# Editing a minibinder against a haloacid dehalogenase-like hydrolase

The starting design is a helical minibinder of 71 residues, set against a haloacid dehalogenase-like hydrolase from a marine metagenome. Every structure and binding effect described here is computed, not measured.

Target: MTLELLSKASVVFWDFDGVIKESTSIKSLAYEQMFSEYGSKILEQVMEHHNKNGGVSRDLKFPFYFNEFVGIKLSSQDIEDRCNEYSRLVVQKVIDAPWVPGVLDYLKSKTYHQRFVLITGTPYLEIIEILTSLNILDCFQTIYGSPTSKIKALEQEIQSDTEVKDCLFIGDSPTDYESANAYDIPFLLRETDENKKLFLNYSGPRLHDFRKLNETT

Starting design: SLKKKFNKAFKRLLKLKDIDEEIYEEILEEWGLNVKHFENAVDLPPDFKEFYLRQLEEAIEEIKEKIKEKR

In silico complex, binder last:
Amino acid sequence: MTLELLSKASVVFWDFDGVIKESTSIKSLAYEQMFSEYGSKILEQVMEHHNKNGGVSRDLKFPFYFNEFVGIKLSSQDIEDRCNEYSRLVVQKVIDAPWVPGVLDYLKSKTYHQRFVLITGTPYLEIIEILTSLNILDCFQTIYGSPTSKIKALEQEIQSDTEVKDCLFIGDSPTDYESANAYDIPFLLRETDENKKLFLNYSGPRLHDFRKLNETT
Amino acid sequence: SLKKKFNKAFKRLLKLKDIDEEIYEEILEEWGLNVKHFENAVDLPPDFKEFYLRQLEEAIEEIKEKIKEKR
Repeated sequence: MTLELLSKASVVFWDFDGVIKESTSIKSLAYEQMFSEYGSKILEQVMEHHNKNGGVSRDLKFPFYFNEFVGIKLSSQDIEDRCNEYSRLVVQKVIDAPWVPGVLDYLKSKTYHQRFVLITGTPYLEIIEILTSLNILDCFQTIYGSPTSKIKALEQEIQSDTEVKDCLFIGDSPTDYESANAYDIPFLLRETDENKKLFLNYSGPRLHDFRKLNETT
Repeated sequence: SLKKKFNKAFKRLLKLKDIDEEIYEEILEEWGLNVKHFENAVDLPPDFKEFYLRQLEEAIEEIKEKIKEKR
């Protein structure tokens, strides 16, 4: 059933963190490290908010968290500095993180002759560096990173003569699901123990990993 | 509505840019505001949208005050 859904799509939109690499905890730990100096109460507020908003890019989160929880207004230069600090904490760890099981073989096999489009909250140049280091840059025909929003990326990919029912968005966050729903694109949830609470009312198809691709028809 | 307020504030900001681009750019830098985020503001979760609307409205008032002081 999940393999049949996946194999029928002519265009697959991919989130990166939690779908391709087991990297969501790496990103969470970076926020934990950067906000630990402000005390446990502020840290708890940041981590709770971050957990609910995993798909929102860092350049939007830092002004919000610093202003609303810490009480500090950030200039554009301050935001850039914090985003660069975040990158230094995560990039190599994401490269070194485990693959979601079976996903690398799926991306490389091209068995179903699908167009792959990556849509991530990671900054564009940073995701290019990561994909290059992982030797999967050439798997994706188009790559979107911040500051391009997921909604805007989907808008750019959907044409008037494109049938959305022939597309599939694979994601692990409410932001991914909401973005796909905005364009009526079918959604496949990469389900983990960590995101189950966010998807209690989700009734759509789910995938735990890519190892058990069923070839029956 | 929150979307309507945000779009109205964004249009006001663009008019101030036409009046004095130097002050506009200085204040946006100080406030950490990126115009591209405002073009897609409707895509933000509600609490982010409320925050950025407040920031935008306060920056607009600071731009207006700086323009007034220059004259």

The binder's fourth helix supplies the aromatic center of the interface. F48 lies among target H49, N53, V56, K61 and F64, F51 covers target P63, F64, N67 and E68, and Y52 rests on target L60. Alongside, D47 hydrogen-bonds to target H49, and R54 forms a salt bridge with target E68. On one flank, binder E29, W31 and G32 follow the target from K73 to Q77. On the other, binder H37, D43 and L44 reach target L60 or I151.

Each variant is compared with the reference, the best design so far.

## E29L/N40L/D47S

E29L/N40L/D47S is predicted to be harmful. L40 gains packing against target L60, P147 and S149, and S47 preserves the aspartate's contacts. L29, however, cannot make glutamate's side-chain hydrogen bonds to target S76 and Q77, which may outweigh the added packing.

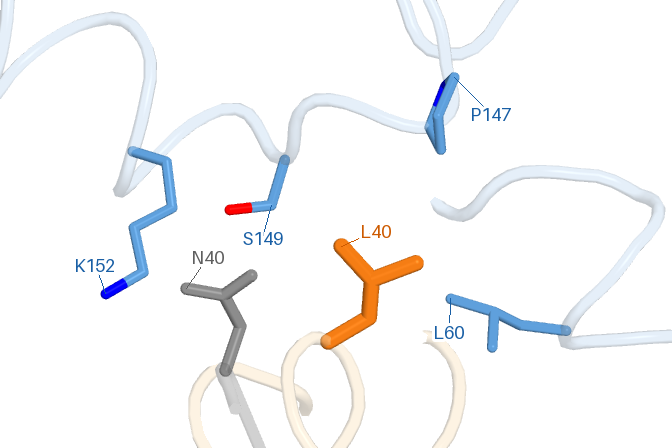
N40L beside target L60, P147 and S149, with the old side chain gray, the new one orange and target residues blue. Only one of the repeated predictions is pictured each time, with dashes for its possible hydrogen bonds; the text counts only contacts that most of the models share.

## G32S/N40L/D43F/D47Q

This variant brings a large predicted loss. S32 hydrogen-bonds to target L74 and S76 but gives up glycine's backbone pairing. F43 reaches target E178 and A182, while binder L44 leaves target L60 and L40 only grazes the surface. The new contacts may come at the expense of the original fit.

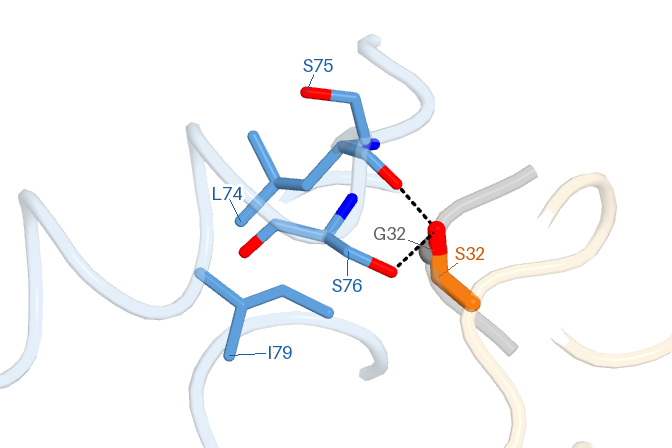
G32S beside target L74, S75, S76 and I79.

## H37W/L44D/P45V/D47N

These edits make a poorer predicted binder. W37 spreads over target D59, L60 and P147, but D44 trades target L60 for S149, and N47 loses its hold on target H49 and F64. Either loss could offset the larger ring's contacts.

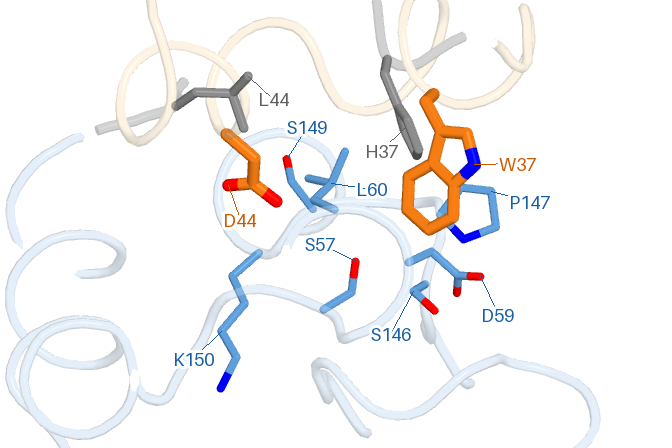
H37W/L44D near target D59, L60, P147 and S149.

## H37Y/N40A/L56I

H37Y/N40A/L56I is a predicted gain and becomes the reference. In the third helix, Y37 keeps histidine's contact with target L60, extends to P147 and hydrogen-bonds to D59. A ring tipped with a hydroxyl suits this mix of nonpolar and acidic surface. It is the likeliest contributor, since A40 only brushes the target and I56 makes no lasting contact, though the edits are not separated.

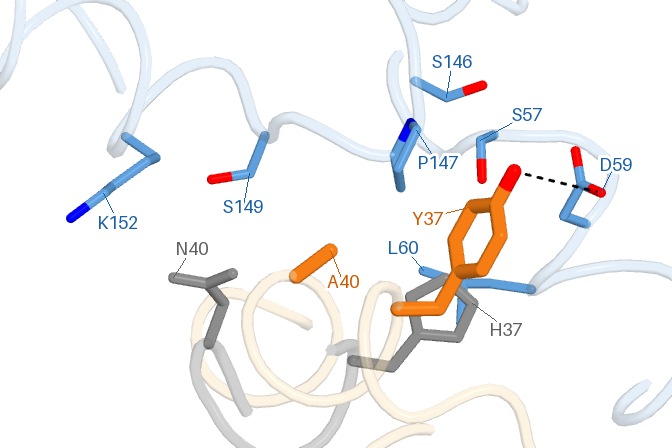
H37Y/N40A near target D59, L60, P147 and S149.

## L28I/D43E/F51P

The combination is predicted to be very harmful. P51 no longer reaches target P63 or N67, and proline may distort the fourth helix, which would explain why binder Y52 loses target L60 and D47 loses target F64. E43 also drops the reference's hydrogen bond to target S149.

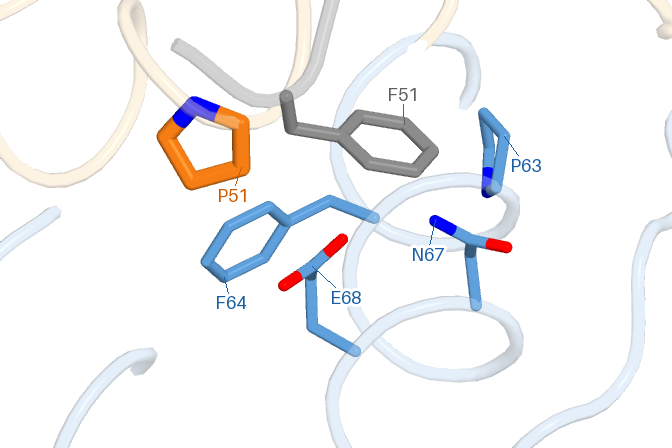
F51P facing target P63, F64, N67 and E68.

## E29H/A40M/L44I/D47F

A predicted loss follows these edits. H29 retains backbone pairing with target S76 but lacks glutamate's other hydrogen bonds. F47 lies against target H49 without bonding to it, and binder F48 loses contact with that histidine. Packing seems a poor substitute for these polar links.

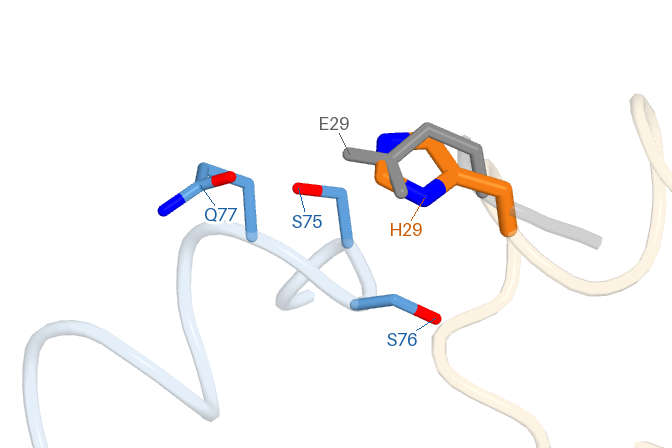
E29H beside target S75, S76 and Q77.

## A41G/P45G/Y52N/R54E

This is a much poorer predicted binder, and it cannot be placed reliably on the target. Any explanation is tentative: N52 removes a ring from target L60 and P63, E54 could repel target E68, and the glycines may loosen the fold.

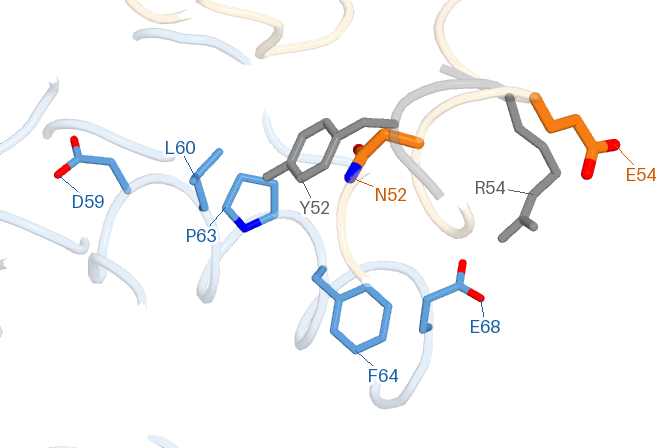
Y52N/R54E, laid onto the reference pose, near target L60, P63 and E68.

## S1G/K8R/L44A/P46A

S1G/K8R/L44A/P46A is predicted to be harmless, but offers no gain and is not kept. Of the edited residues, only L44 had steady contacts, with target V56 and L60. Alanine gives up most of that packing, suggesting that a large side chain is dispensable at this loop position.

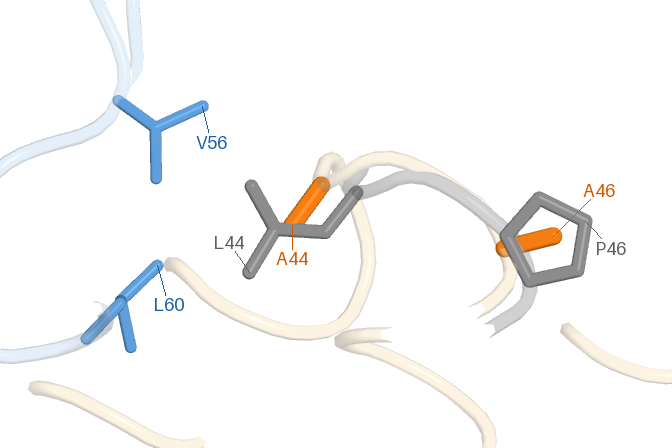
L44A/P46A with target V56 and L60.

## L33K/K36R/F51A/Q55L

The predicted loss here is large. A51 is too short to reach target P63 and N67, and binder E29 loses much of its attachment to target S76 and Q77. As with proline, removing the F51 ring is a plausible cause, though the other edits may contribute.

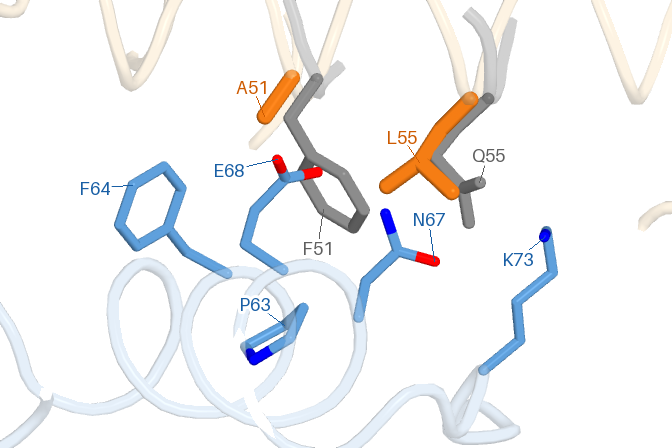
F51A/Q55L facing target P63, F64, N67, E68 and K73.

## Y37F/F51M/Y52V

Changing these aromatics gives a far poorer predicted binder. F37 lacks the hydroxyl for target D59, M51 misses target N67, and V52 has no stable contact. A new salt bridge from binder E58 to target K73 evidently does not compensate.

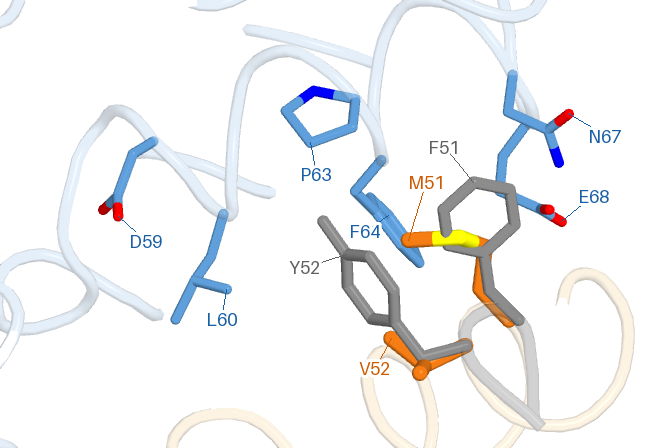
F51M/Y52V near target L60, P63, F64 and N67.

## G32K/Y37N/D43M/Q55A

These edits are predicted to be strongly harmful. The binder shifts, N37 retains only target L60, and E29 releases target S76. Lysine may fit badly in a loop where glycine sat close to the target, while M43 forfeits the bond to target S149.

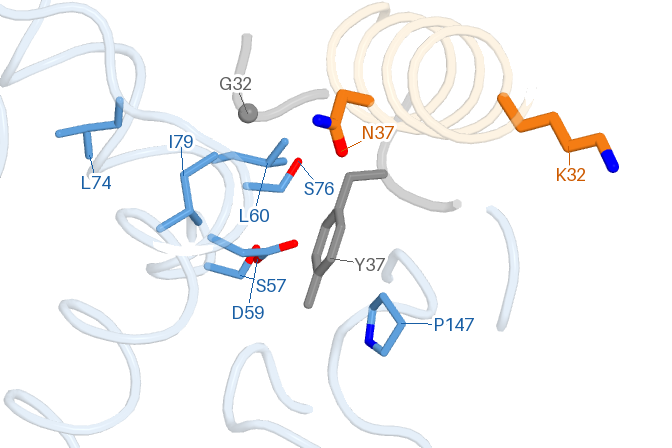
G32K/Y37N near target D59, L60, S76 and P147.

## E29M/D43M/P45Y

E29M/D43M/P45Y yields a predicted loss. The methionines stay in contact, but hydrogen bonds to target Q77 and S149 disappear. Binder E39 also approaches the like-charged target E155. Both changes suggest a poorer polar match on the flanks.

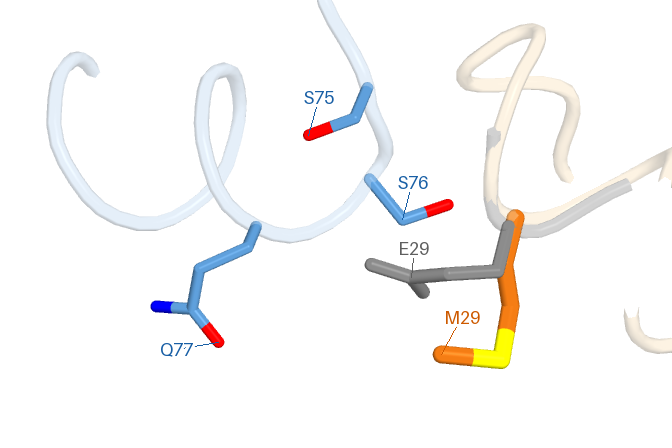
E29M beside target S75, S76 and Q77.

## A41W/Y52F/Q55M/K66R

This set is predicted to be helpful and is carried forward as the new reference. F52 still covers target L60 and P63 without tyrosine's hydrogen bond, so the ring appears to matter more than the hydroxyl. M55 settles against target K73, plausibly along its hydrocarbon stem. W41 only skims target L60, and R66 has no steady contact. No single edit can be credited.

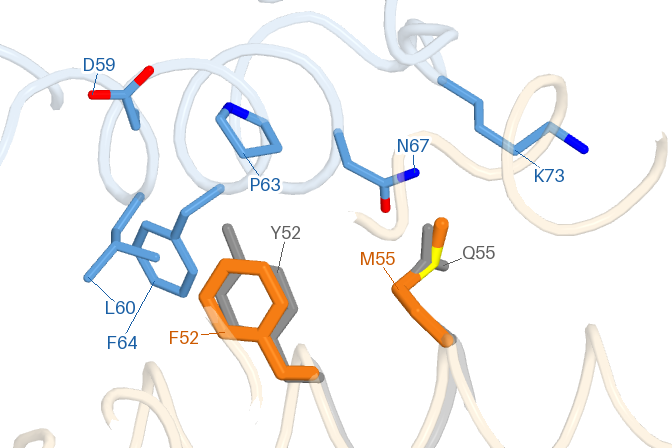
Y52F/Q55M near target L60, P63, N67 and K73.

## L28A/K36R/D43L/F48L

The result is a poorer predicted binder. L48 keeps only target F64 from phenylalanine's broad footprint. R36 gains a salt bridge with target D59 and hydrogen bonds nearby, but binder Y37 loses target D59 and P147. Arginine may therefore be displacing a useful neighbor.

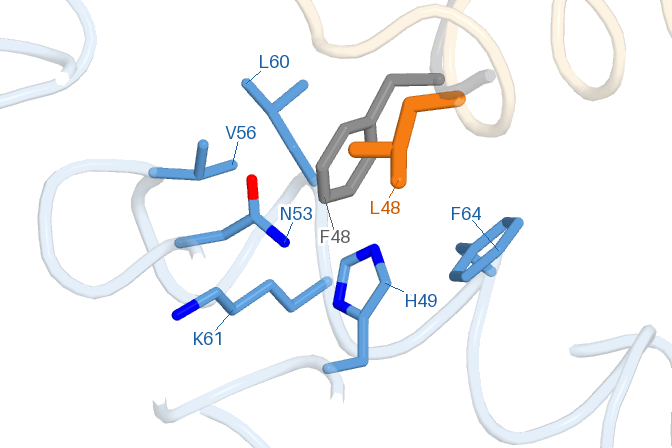
F48L among target H49, N53, V56, K61 and F64.

## G32Y/K36L/Y37W/D43L

A large predicted loss accompanies these edits. In a shifted pose, Y32 takes over target D59, L36 meets target L60, and W37 loses steady contact. Backbone pairing with target S76 passes from binder E29 to E30, suggesting that bulk at position 32 pushes this segment out of register.

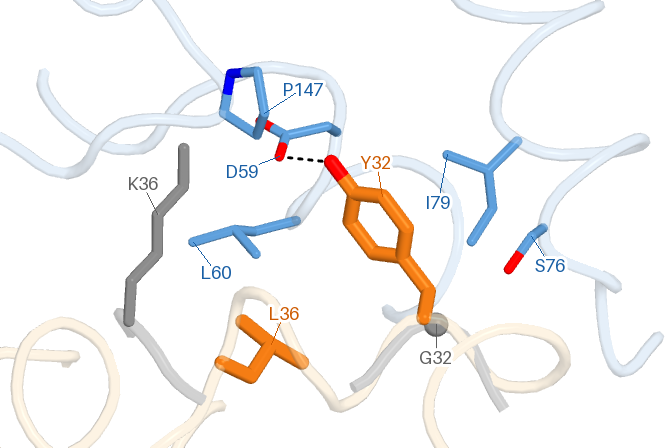
G32Y/K36L near target D59, L60, S76 and I79, with the old binder laid onto the new pose.

## E30V/V42Q/R54H

E30V/V42Q/R54H is predicted to be neutral, and the reference stays. V30 remains marginal and Q42 makes no firm contact. H54 loses the salt bridge to target E68, so that pair seems inessential, although new packing by binder E39 and L44 could mask a cost.

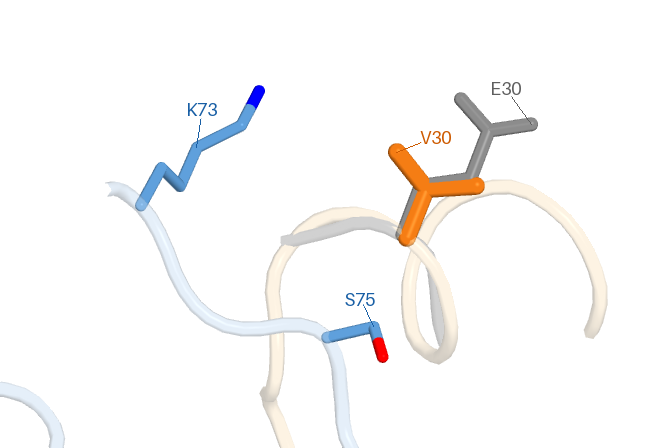
E30V beside target K73 and S75.

## W31Y/E39D/P46D

Predicted binding hardly changes, and these edits are not retained. Y31 rests against target K73 as tryptophan did, suggesting that either ring serves. D39 gains contact with target K152, while D46 stays off the interface.

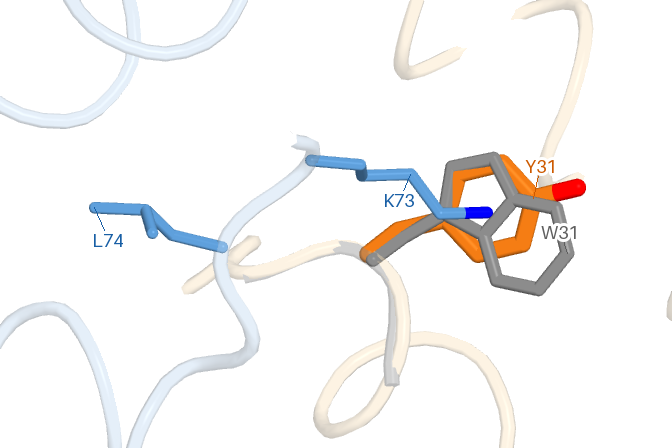
W31Y beside target K73 and L74.

## E29M/E30I/K36I/D47V

This variant is predicted to be severely harmful, with no dependable bound arrangement. Each edit replaces a charged side chain with a nonpolar one, removing groups that bonded to target Q77 and H49. That may matter, but without a pose the contacts cannot establish a cause.

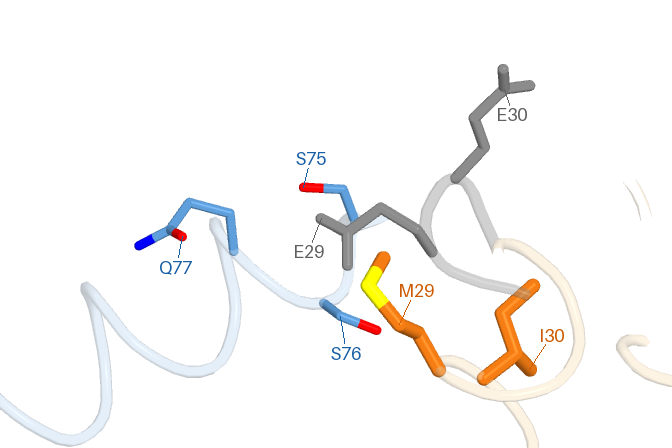
E29M/E30I, laid onto the reference pose, beside target S75, S76 and Q77.

## The final design: H37Y/N40A/A41W/Y52F/Q55M/L56I/K66R

The best predicted binder combines H37Y/N40A/L56I with A41W/Y52F/Q55M/K66R. It improves on the starting design and has a confidently modelled interface.

Final sequence: SLKKKFNKAFKRLLKLKDIDEEIYEEILEEWGLNVKYFEAWVDLPPDFKEFFLRMIEEAIEEIKERIKEKR

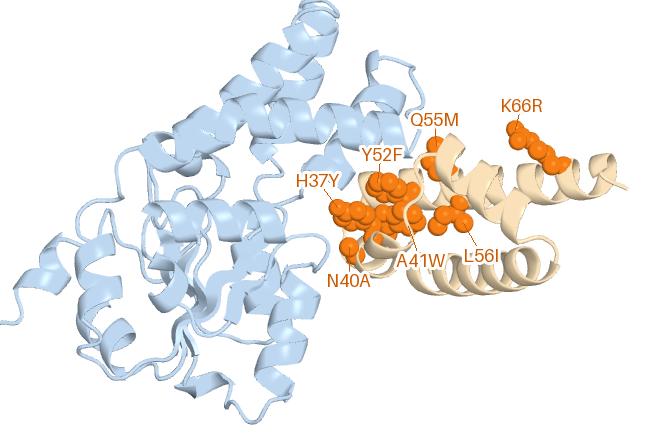
The final complex, with the target pale blue, the binder pale orange and side chains changed from the start as orange spheres.

## What the target wants

The predictions favor an aromatic center, with binder F48 and F51 around target F64 and a ring at position 52 over target L60 and P63. Beside it, they favor tyrosine at binder position 37, pairing packing with a hydrogen bond to target D59. Target K73 accommodates methionine at binder position 55 and either tryptophan or tyrosine at 31.

Around this center, they favor polar side chains: binder E29 for target S76 and Q77, D43 for target S149, and D47 for target H49. Binder position 32 appears best left as glycine, while 44 and 54 tolerate some change.

Because the edits come in groups, these preferences are inferences. They argue against shrinking the central rings, putting proline in the middle of the fourth helix, crowding the glycine loop, or exchanging the flanking hydrogen bonds for nonpolar bulk.